# Editing a nanobody against a DUF427 domain-containing protein

The site on this DUF427 domain-containing protein mixes acidic side chains with aliphatic and aromatic ones across helices, strands and loops. A binder must cover nonpolar surface without stranding the neighboring charges away from water. The binder here is a 123-residue nanobody. All structures and effects on binding come from computation rather than experiment.

Target sequence: MTTPASHPKTTGTSGGHRVDVERGAQHVTVTIDGRVVAESTRPLLVHETGLPVRYYLPPEDVDLTLFEPTDTHTICPFKGEAAYWTYRGQAGEGAEPRPDVVWAYPQPIEKVSEIKDHLSFYDEVAKIDVAE

Starting nanobody: QVQLVESGGGLVQAGGSLRLSCAASGATSSISRMTWFRQAPGKEREFVAAVNWRTGMTTYLPSVKGRFTISRDNAKNTVYLQMSSLKPEDTAVYYCGGVRKGSLRTRDEADYWGQGTQVTVSS

Backbone model:
Amino acid sequence: MTTPASHPKTTGTSGGHRVDVERGAQHVTVTIDGRVVAESTRPLLVHETGLPVRYYLPPEDVDLTLFEPTDTHTICPFKGEAAYWTYRGQAGEGAEPRPDVVWAYPQPIEKVSEIKDHLSFYDEVAKIDVAE
Amino acid sequence: QVQLVESGGGLVQAGGSLRLSCAASGATSSISRMTWFRQAPGKEREFVAAVNWRTGMTTYLPSVKGRFTISRDNAKNTVYLQMSSLKPEDTAVYYCGGVRKGSLRTRDEADYWGQGTQVTVSS
């Protein structure tokens, strides 16, 4: 399972589904296969109906040299179209790829425009440590 | 707009050392990562090393790890590539690339490019 927060599309429903974006100051560290791949003190916290909080990090706080974009795209009616990245590790390392472990919304819908180009991680593959 | 200018290339014998510099000017506060690439004649341009501008985290091509060191001088907006134990296969044009803040570019990409500096390693 490599999708971001929610799968059910809610077409034509009234305002029972909420997505709220909060600027945080938590110290977030993300580790894949024992390597720190991201570290930030500027996460966006995305609070979405029925889901645990998701941390979205600025791209400059993520070591994108360890990742490769993939052709996977999904559509969230509440955030827009997500693009995905696969973890490849260091150049020439030959590490087993971790497909679609990272996503972002390059063109989010207006209501959540703050999350533009911020990266979030699939927590079944990535270890996400949060300190207040 | 960011301008990148490489320097420090030249002719060197195998086993020797060179230090490349990449000076950034213009809107340099917008840079999040600096990367060295190289391109040998008839080959694709390849990633060599990168340094995250804010954190100092570094990444290397495995074939140069232990021989090349990327470093930065924040006060001069300059990144360096110290090359040691040079081999003839290191012969290439070396390019400095810059990635702007907010950019989603991965290891083989950059938003800004220098014009390159030639490194030639003779046996």
């Amino acid at each position: 399972m490599t999708t971001p927060a929610s799968h059910p599309k809610t077409t034509g429903t009234s305002g029972g589904h909420r997505v709220d974006v909060e600027r945080g100051a938590q110290h977030v560290t993300v580790t894949i296969d024992g390597r720190v791949v991201a570290e930030s003190t500027r996460p966006l916290l995305v609070h979405e109906t029925g889901l645990p909080v998701r941390y979205y990090l600025p791209p400059e706080d993520v070591d994108l040299t360890l990742f490769e974009p993939t052709d996977t795209h999904t559509i969230c009616p509440f955030k827009g179209e997500a693009a995905y990245w696969t973890y490849r590790g260091q150049a020439g390392e030959g590490a087993e790829p971790r497909p679609d472990v990272v996503w972002a919304y390059p063109q989010p819908i207006e209501k959540v425009s703050e999350i533009k180009d911020h990266l979030s991680f699939y927590d079944e593959v990535a270890k996400i440590d949060v300190a207040e | 707009q960011v301008q990148l200018v490489e320097s420090g290339g030249g002719l060197v014998q195998a086993g020797g050392s060179l230090r490349l510099s990449c000076a950034a000017s213009g809107a340099t506060s917008s840079i999040s990562r600096m990367t060295w690439f190289r391109q040998a004649p008839g080959k694709e341009r390849e990633f060599v090393a990168a340094v995250n501008w804010r954190t100092g985290m570094t990444t290397y091509l495995p074939s140069v790890k232990g021989r090349f060191t990327i470093s930065r001088d924040n006060a001069k907006n300059t990144v360096y590539l110290q090359m040691s134990s040079l081999k003839p296969e290191d012969t290439a044009v070396y390019y400095c690339g810059g990635v702007r803040k907010g950019s989603l570019r991965t290891r083989d990409e950059a938003d800004y490019w220098g014009q390159g500096t030639q490194v030639t390693v003779s046996s």

Numbering is sequential along each chain and follows no antibody scheme. Edits are always to the nanobody, and target residues are labeled as such. Each design is built on and compared with the baseline, the best sequence so far.

## 1. R105P+T106R+R107Q

In CDR3, R105 grazes target L64 and T106 rests on target F67 and P69. R107 hydrogen-bonds to the backbone of target T65 and G89 and lies against target T65 and A91. The predicted outcome of replacing all three is a large decline in binding.

No reliable pose emerges. Proline may constrain the loop, and the shorter glutamine may miss the backbone partners.

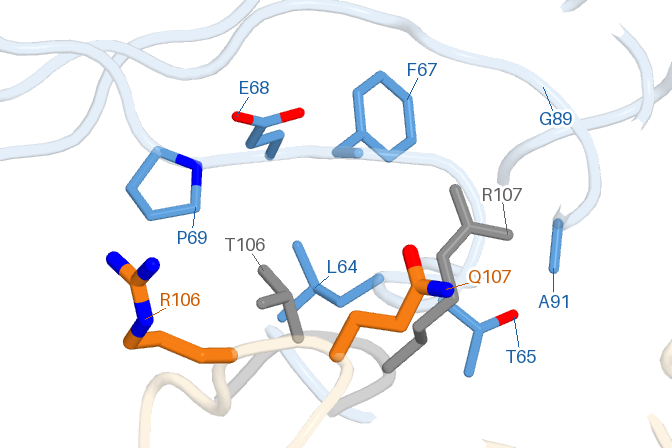
R107Q and T106R, overlaid on the earlier pose near target T65, F67, P69 and G89, with old side chains gray, new ones orange and target residues blue. Dashes in these pictures mark polar contacts in a single prediction; the description keeps to bonds found in a majority of the models.

## 2. R33W+T106I

R33, in CDR1, lies against target T65, while T106 contacts target F67 and P69. In the model, this pair of edits falls far short of the baseline.

The complex cannot be placed with confidence. Both edits exchange a polar side chain for a hydrophobic one, and either could be responsible.

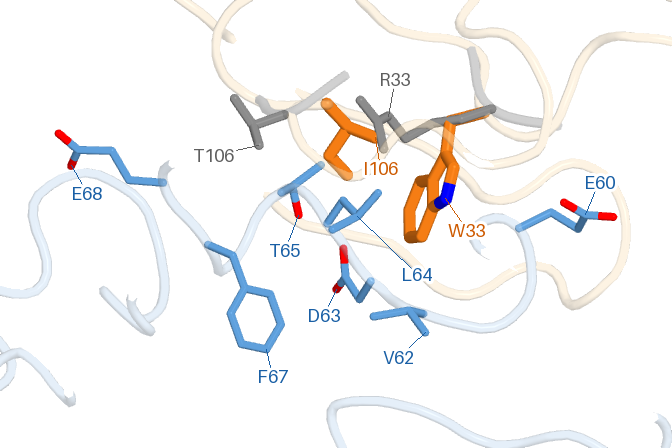
T106I and R33W, overlaid on the earlier pose near target T65 and F67.

## 3. T106V+R107L

These edits replace the threonine on target F67 and P69 and the arginine that bonds to the backbone of target T65 and G89. With T106V+R107L, predicted binding weakens sharply.

The pose is again uncertain. Valine keeps threonine's shape but lacks its hydroxyl, and a leucine side chain cannot donate hydrogen bonds. Lost polar interactions are a plausible cause.

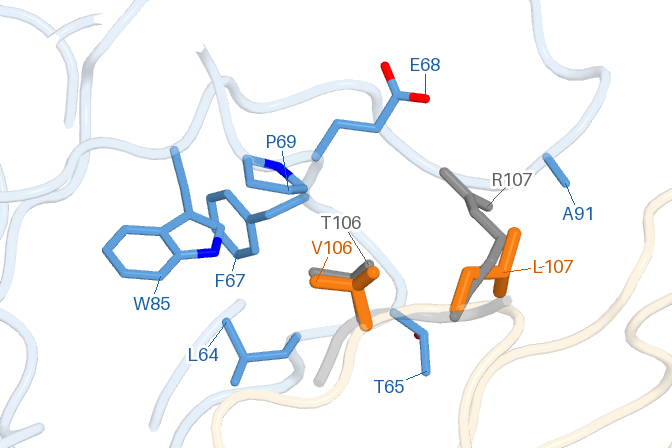
R107L and T106V near target T65, F67, P69 and A91.

## 4. M57R+R105K

M57, in CDR2, only brushes target D63, and R105 has similarly slight contact with target L64. Following M57R+R105K, the nanobody is expected to bind more tightly.

R57 forms a salt bridge with target E39, while K105 remains marginal. A positive charge beside acidic residues is the likelier source of the gain, although neither edit is tested alone. Both enter the baseline.

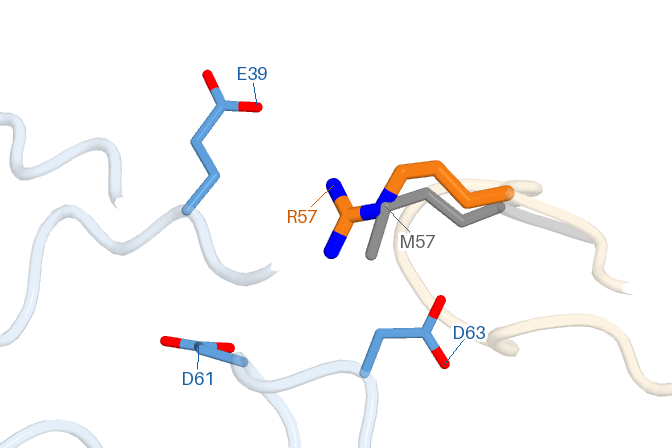
M57R near target E39, D61 and D63.

## 5. N52F+T59S+L104E

In CDR2 of the new baseline, N52 hydrogen-bonds to the backbone of target E60, and T59 to target T65. L104, in CDR3, sits against target P59, W85, D117 and L119. If these three edits are introduced, binding is predicted to weaken greatly.

No dependable pose results. Glutamate would bring a negative charge into a largely nonpolar patch beside target D117, though the other edits may contribute.

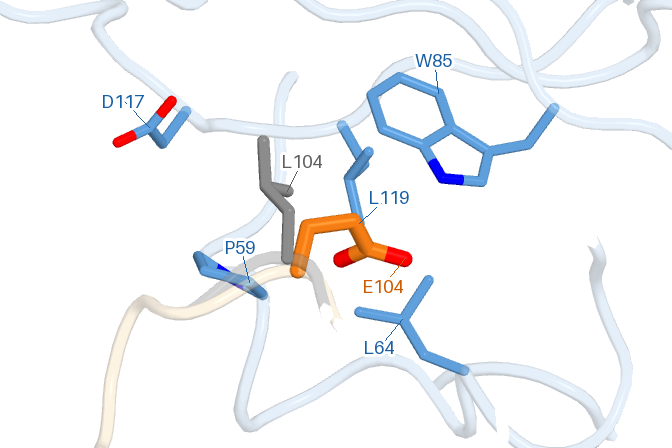
L104E, overlaid on the earlier pose near target P59, W85, D117 and L119.

## 6. R33Q

The only evident contact of R33 is with target T65. Compared with the baseline, the R33Q variant's computed binding is far worse.

Q33 hardly reaches target T65, and a new hydrogen bond from nanobody T59 to target D63 does not compensate. One packing contact poorly explains so large a loss; arginine's length or its charge near this acidic surface may matter.

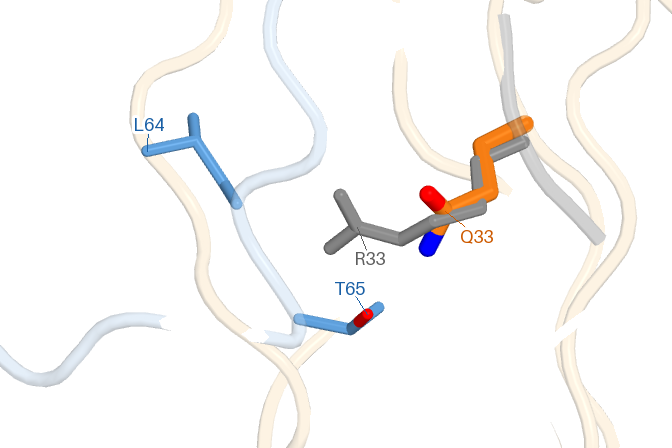
R33Q near target L64 and T65.

## 7. R54N+G102Y

R54, in CDR2, forms a salt bridge with target D61 and a hydrogen bond to the backbone of target E39. G102, in CDR3, bonds through its backbone to target E60. When both are replaced, the predicted result is a decline in binding.

N54 loses both interactions and rests on target E60. Y102 keeps the backbone bond and adds packing on target P59 and H118, while nanobody T59 gains contact with target L66. The lost polar interactions probably outweigh the added packing.

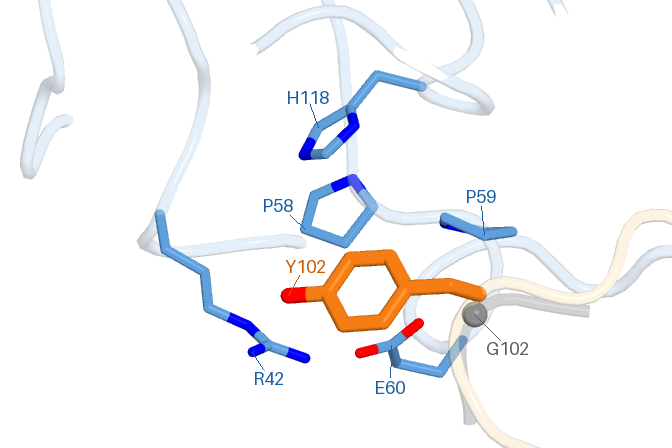
G102Y near target P59, E60 and H118.

## 8. S32A+A50S+T59K

S32, in CDR1, contacts target E60. In CDR2, A50 grazes target T65 and T59 hydrogen-bonds to it. This set substantially underperforms the baseline in predicted binding.

The model finds no convincing pose. A long lysine may fit poorly where threonine approaches the target, but the three effects cannot be separated.

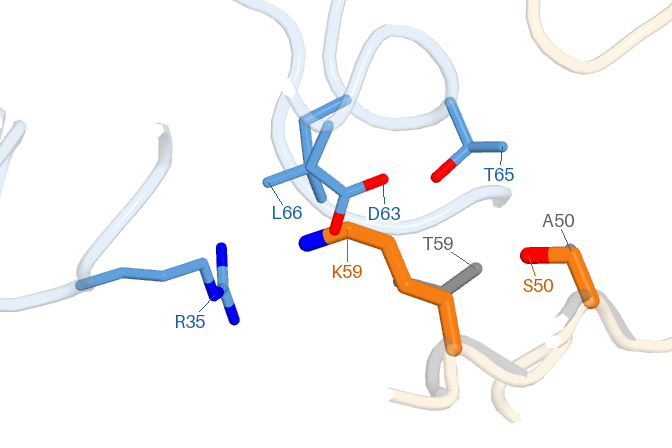
T59K and A50S, overlaid on the earlier pose near target D63, T65 and L66.

## 9. N52R+R107Q

Both original residues bond to the target backbone, N52 at E60 and R107 at T65 and G89. With N52R+R107Q, modelled binding drops steeply.

The pose is unresolved. All three designs that replace R107 fare similarly, suggesting that its reach and hydrogen-bond donors matter, although each carries other edits.

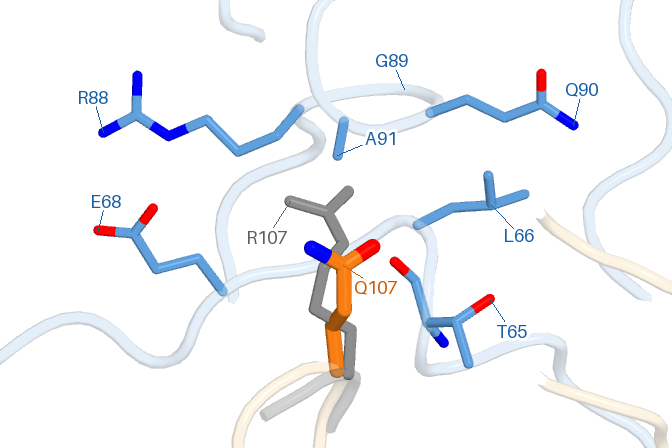
R107Q near target T65, G89 and A91.

## 10. A50Q+L104V

A50 lies at the edge of contact with target T65, and L104 covers target P59, W85, D117 and L119. After these edits, the nanobody is expected to bind much less tightly.

No trustworthy pose is obtained. Valine, one carbon smaller, may underfill the patch, or glutamine may crowd the space around position 50.

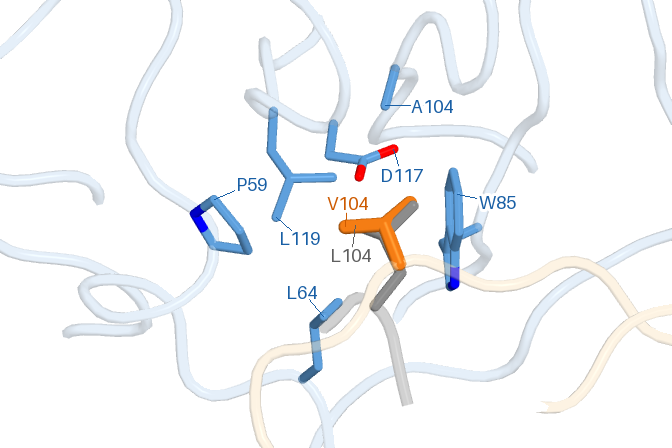
L104V near target P59, W85, D117 and L119.

## 11. L104I

This edit exchanges the leucine on target P59, W85, D117 and L119 for its isomer. If L104I is introduced, binding is predicted to improve.

I104 keeps all those contacts and adds target L64. Nanobody T106 also reaches target E68, while the salt bridge from nanobody R57 to target E39 is lost. Moving the branch point apparently fits the same nonpolar volume to the patch better. L104I joins the baseline.

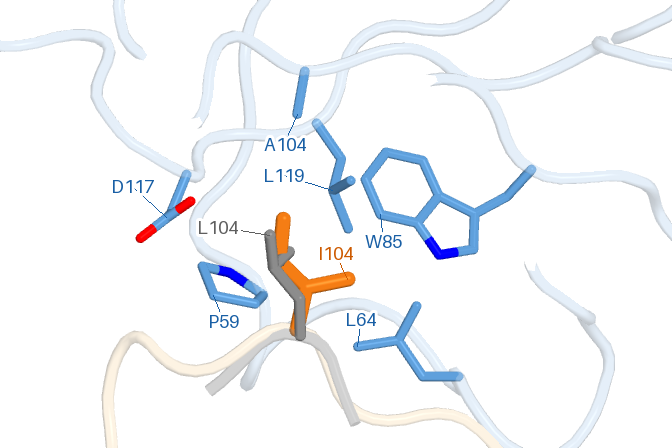
L104I near target P59, L64, W85, D117 and L119.

## 12. R33Y+I104R

R33 rests on target T65, and I104 occupies the patch around target L64 and W85. The variant's computed binding is much worse than the baseline's.

Its pose is not credible enough to assign contacts. Arginine is probably too long and polar for the patch, despite target D117 nearby, but the loss of R33 could suffice.

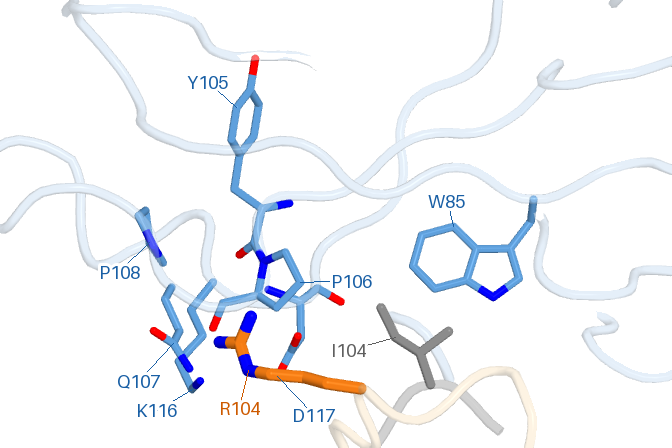
I104R, overlaid on the earlier pose near target W85, K116 and D117.

## 13. R33L

Leucine replaces the arginine lying against target T65. The predicted consequence is a large decline in binding.

No firm pose remains. Neither glutamine nor leucine substitutes for arginine as a single edit, and the paired aromatic edits also fare badly. Charge, reach or a structural role within the nanobody could account for this.

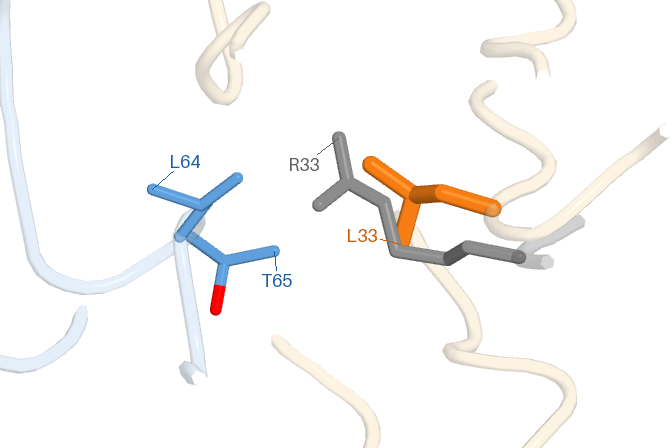
R33L near target L64 and T65.

## 14. N52A+R57M

In the current baseline, N52 makes only glancing contact with target E60, as does R57 with target E39. In predicted binding, N52A+R57M underperforms the baseline.

A52 has no persistent target contact, and the restored M57 rests on target D63. The result agrees with design 4: a positive charge at 57 may help even without a stable salt bridge. A cost from N52A cannot be excluded.

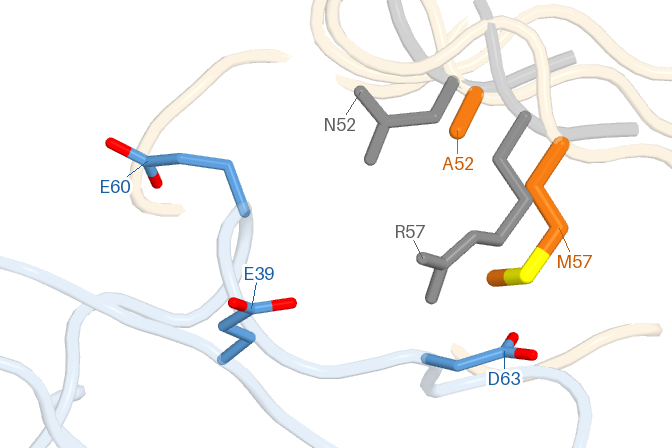
R57M and N52A near target E39, E60 and D63.

## 15. N52A+W53V+G102D

N52 grazes target E60, its CDR2 neighbor W53 has no lasting target contact, and the backbone of G102 bonds to target E60. With these three edits, predicted binding improves.

A52 and V53 make no steady contact, and D102 only skims target P59 and D117. However, nanobody S32 and K101 now lie against target E60, and K101 forms a backbone-to-backbone hydrogen bond with it. The gain may come from the loops resettling, with no single edit identifiable as the cause. It also points to R57M as the likelier liability in design 14. All three edits are carried forward.

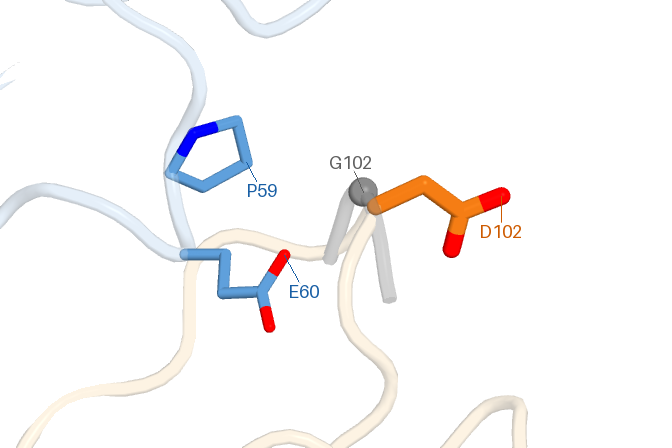
G102D near target P59 and E60.

## 16. S32T+I104V+K105H

S32 contacts target E60, I104 covers target P59, L64, W85, D117 and L119, and K105 brushes target L64. Following these edits, the nanobody is expected to bind far less tightly.

The model yields no secure pose. As in design 10, valine may be too small at 104, though it is again accompanied by other edits.

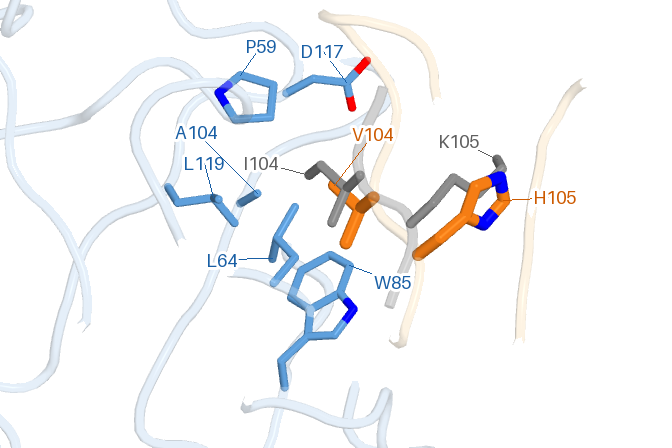
I104V and K105H, overlaid on the earlier pose near target L64, W85 and L119.

## 17. I104N

Asparagine replaces the isoleucine against target P59, L64, W85, D117 and L119. If this edit is made, binding is predicted to weaken severely.

No reliable pose survives. An amide would give up hydrogen bonds to water with few replacements available here, so the patch appears to require nonpolar character as well as size.

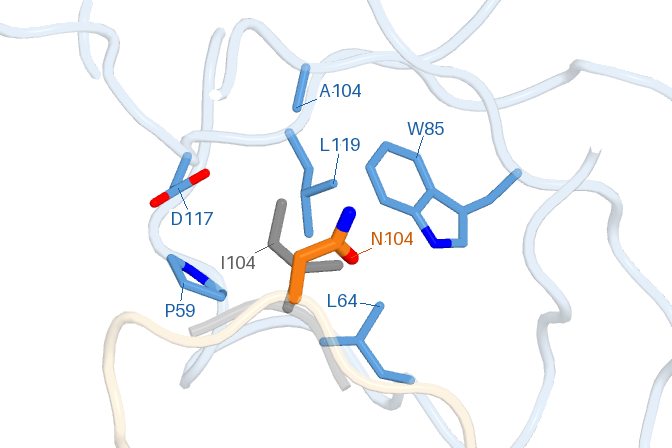
I104N near target P59, L64, W85, D117 and L119.

## What the predictions favor

The best sequence is design 15, which carries N52A+W53V+M57R+G102D+L104I+R105K relative to the start. Its modelled interface is confident, and its predicted binding is far better than the starting nanobody's.

Final nanobody: QVQLVESGGGLVQAGGSLRLSCAASGATSSISRMTWFRQAPGKEREFVAAVAVRTGRTTYLPSVKGRFTISRDNAKNTVYLQMSSLKPEDTAVYYCGGVRKDSIKTRDEADYWGQGTQVTVSS

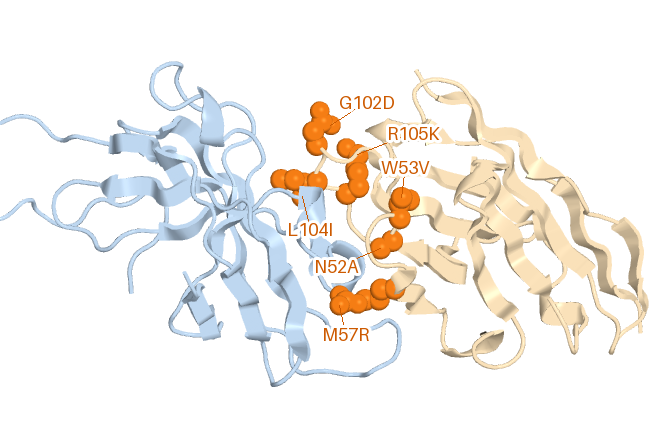
The final complex, with the target pale blue, the nanobody pale orange and side chains that differ from the start as orange spheres.

The predictions favor isoleucine at nanobody position 104, covering target P59, L64, W85, D117 and L119, with leucine second. Asparagine is strongly disfavored, and every combination placing valine or a charge there fares badly.

Around this contact, they favor arginines: R33 against target T65, R54 paired with target D61, R57 paired with target D63 in the final model, and R107 bonded to the backbone of target T65 and G89. The evidence is most direct for R33; the others change only in combinations. T106 on target F67, E68 and P69 is likewise best retained, as are S32 and K101 against target E60.

Positions 52, 53, 102 and 105 have little direct contact in the final design and accept some edits, although designs with a large residue at 52 fare poorly. The main things to avoid are replacing the interface arginines and making position 104 smaller or polar.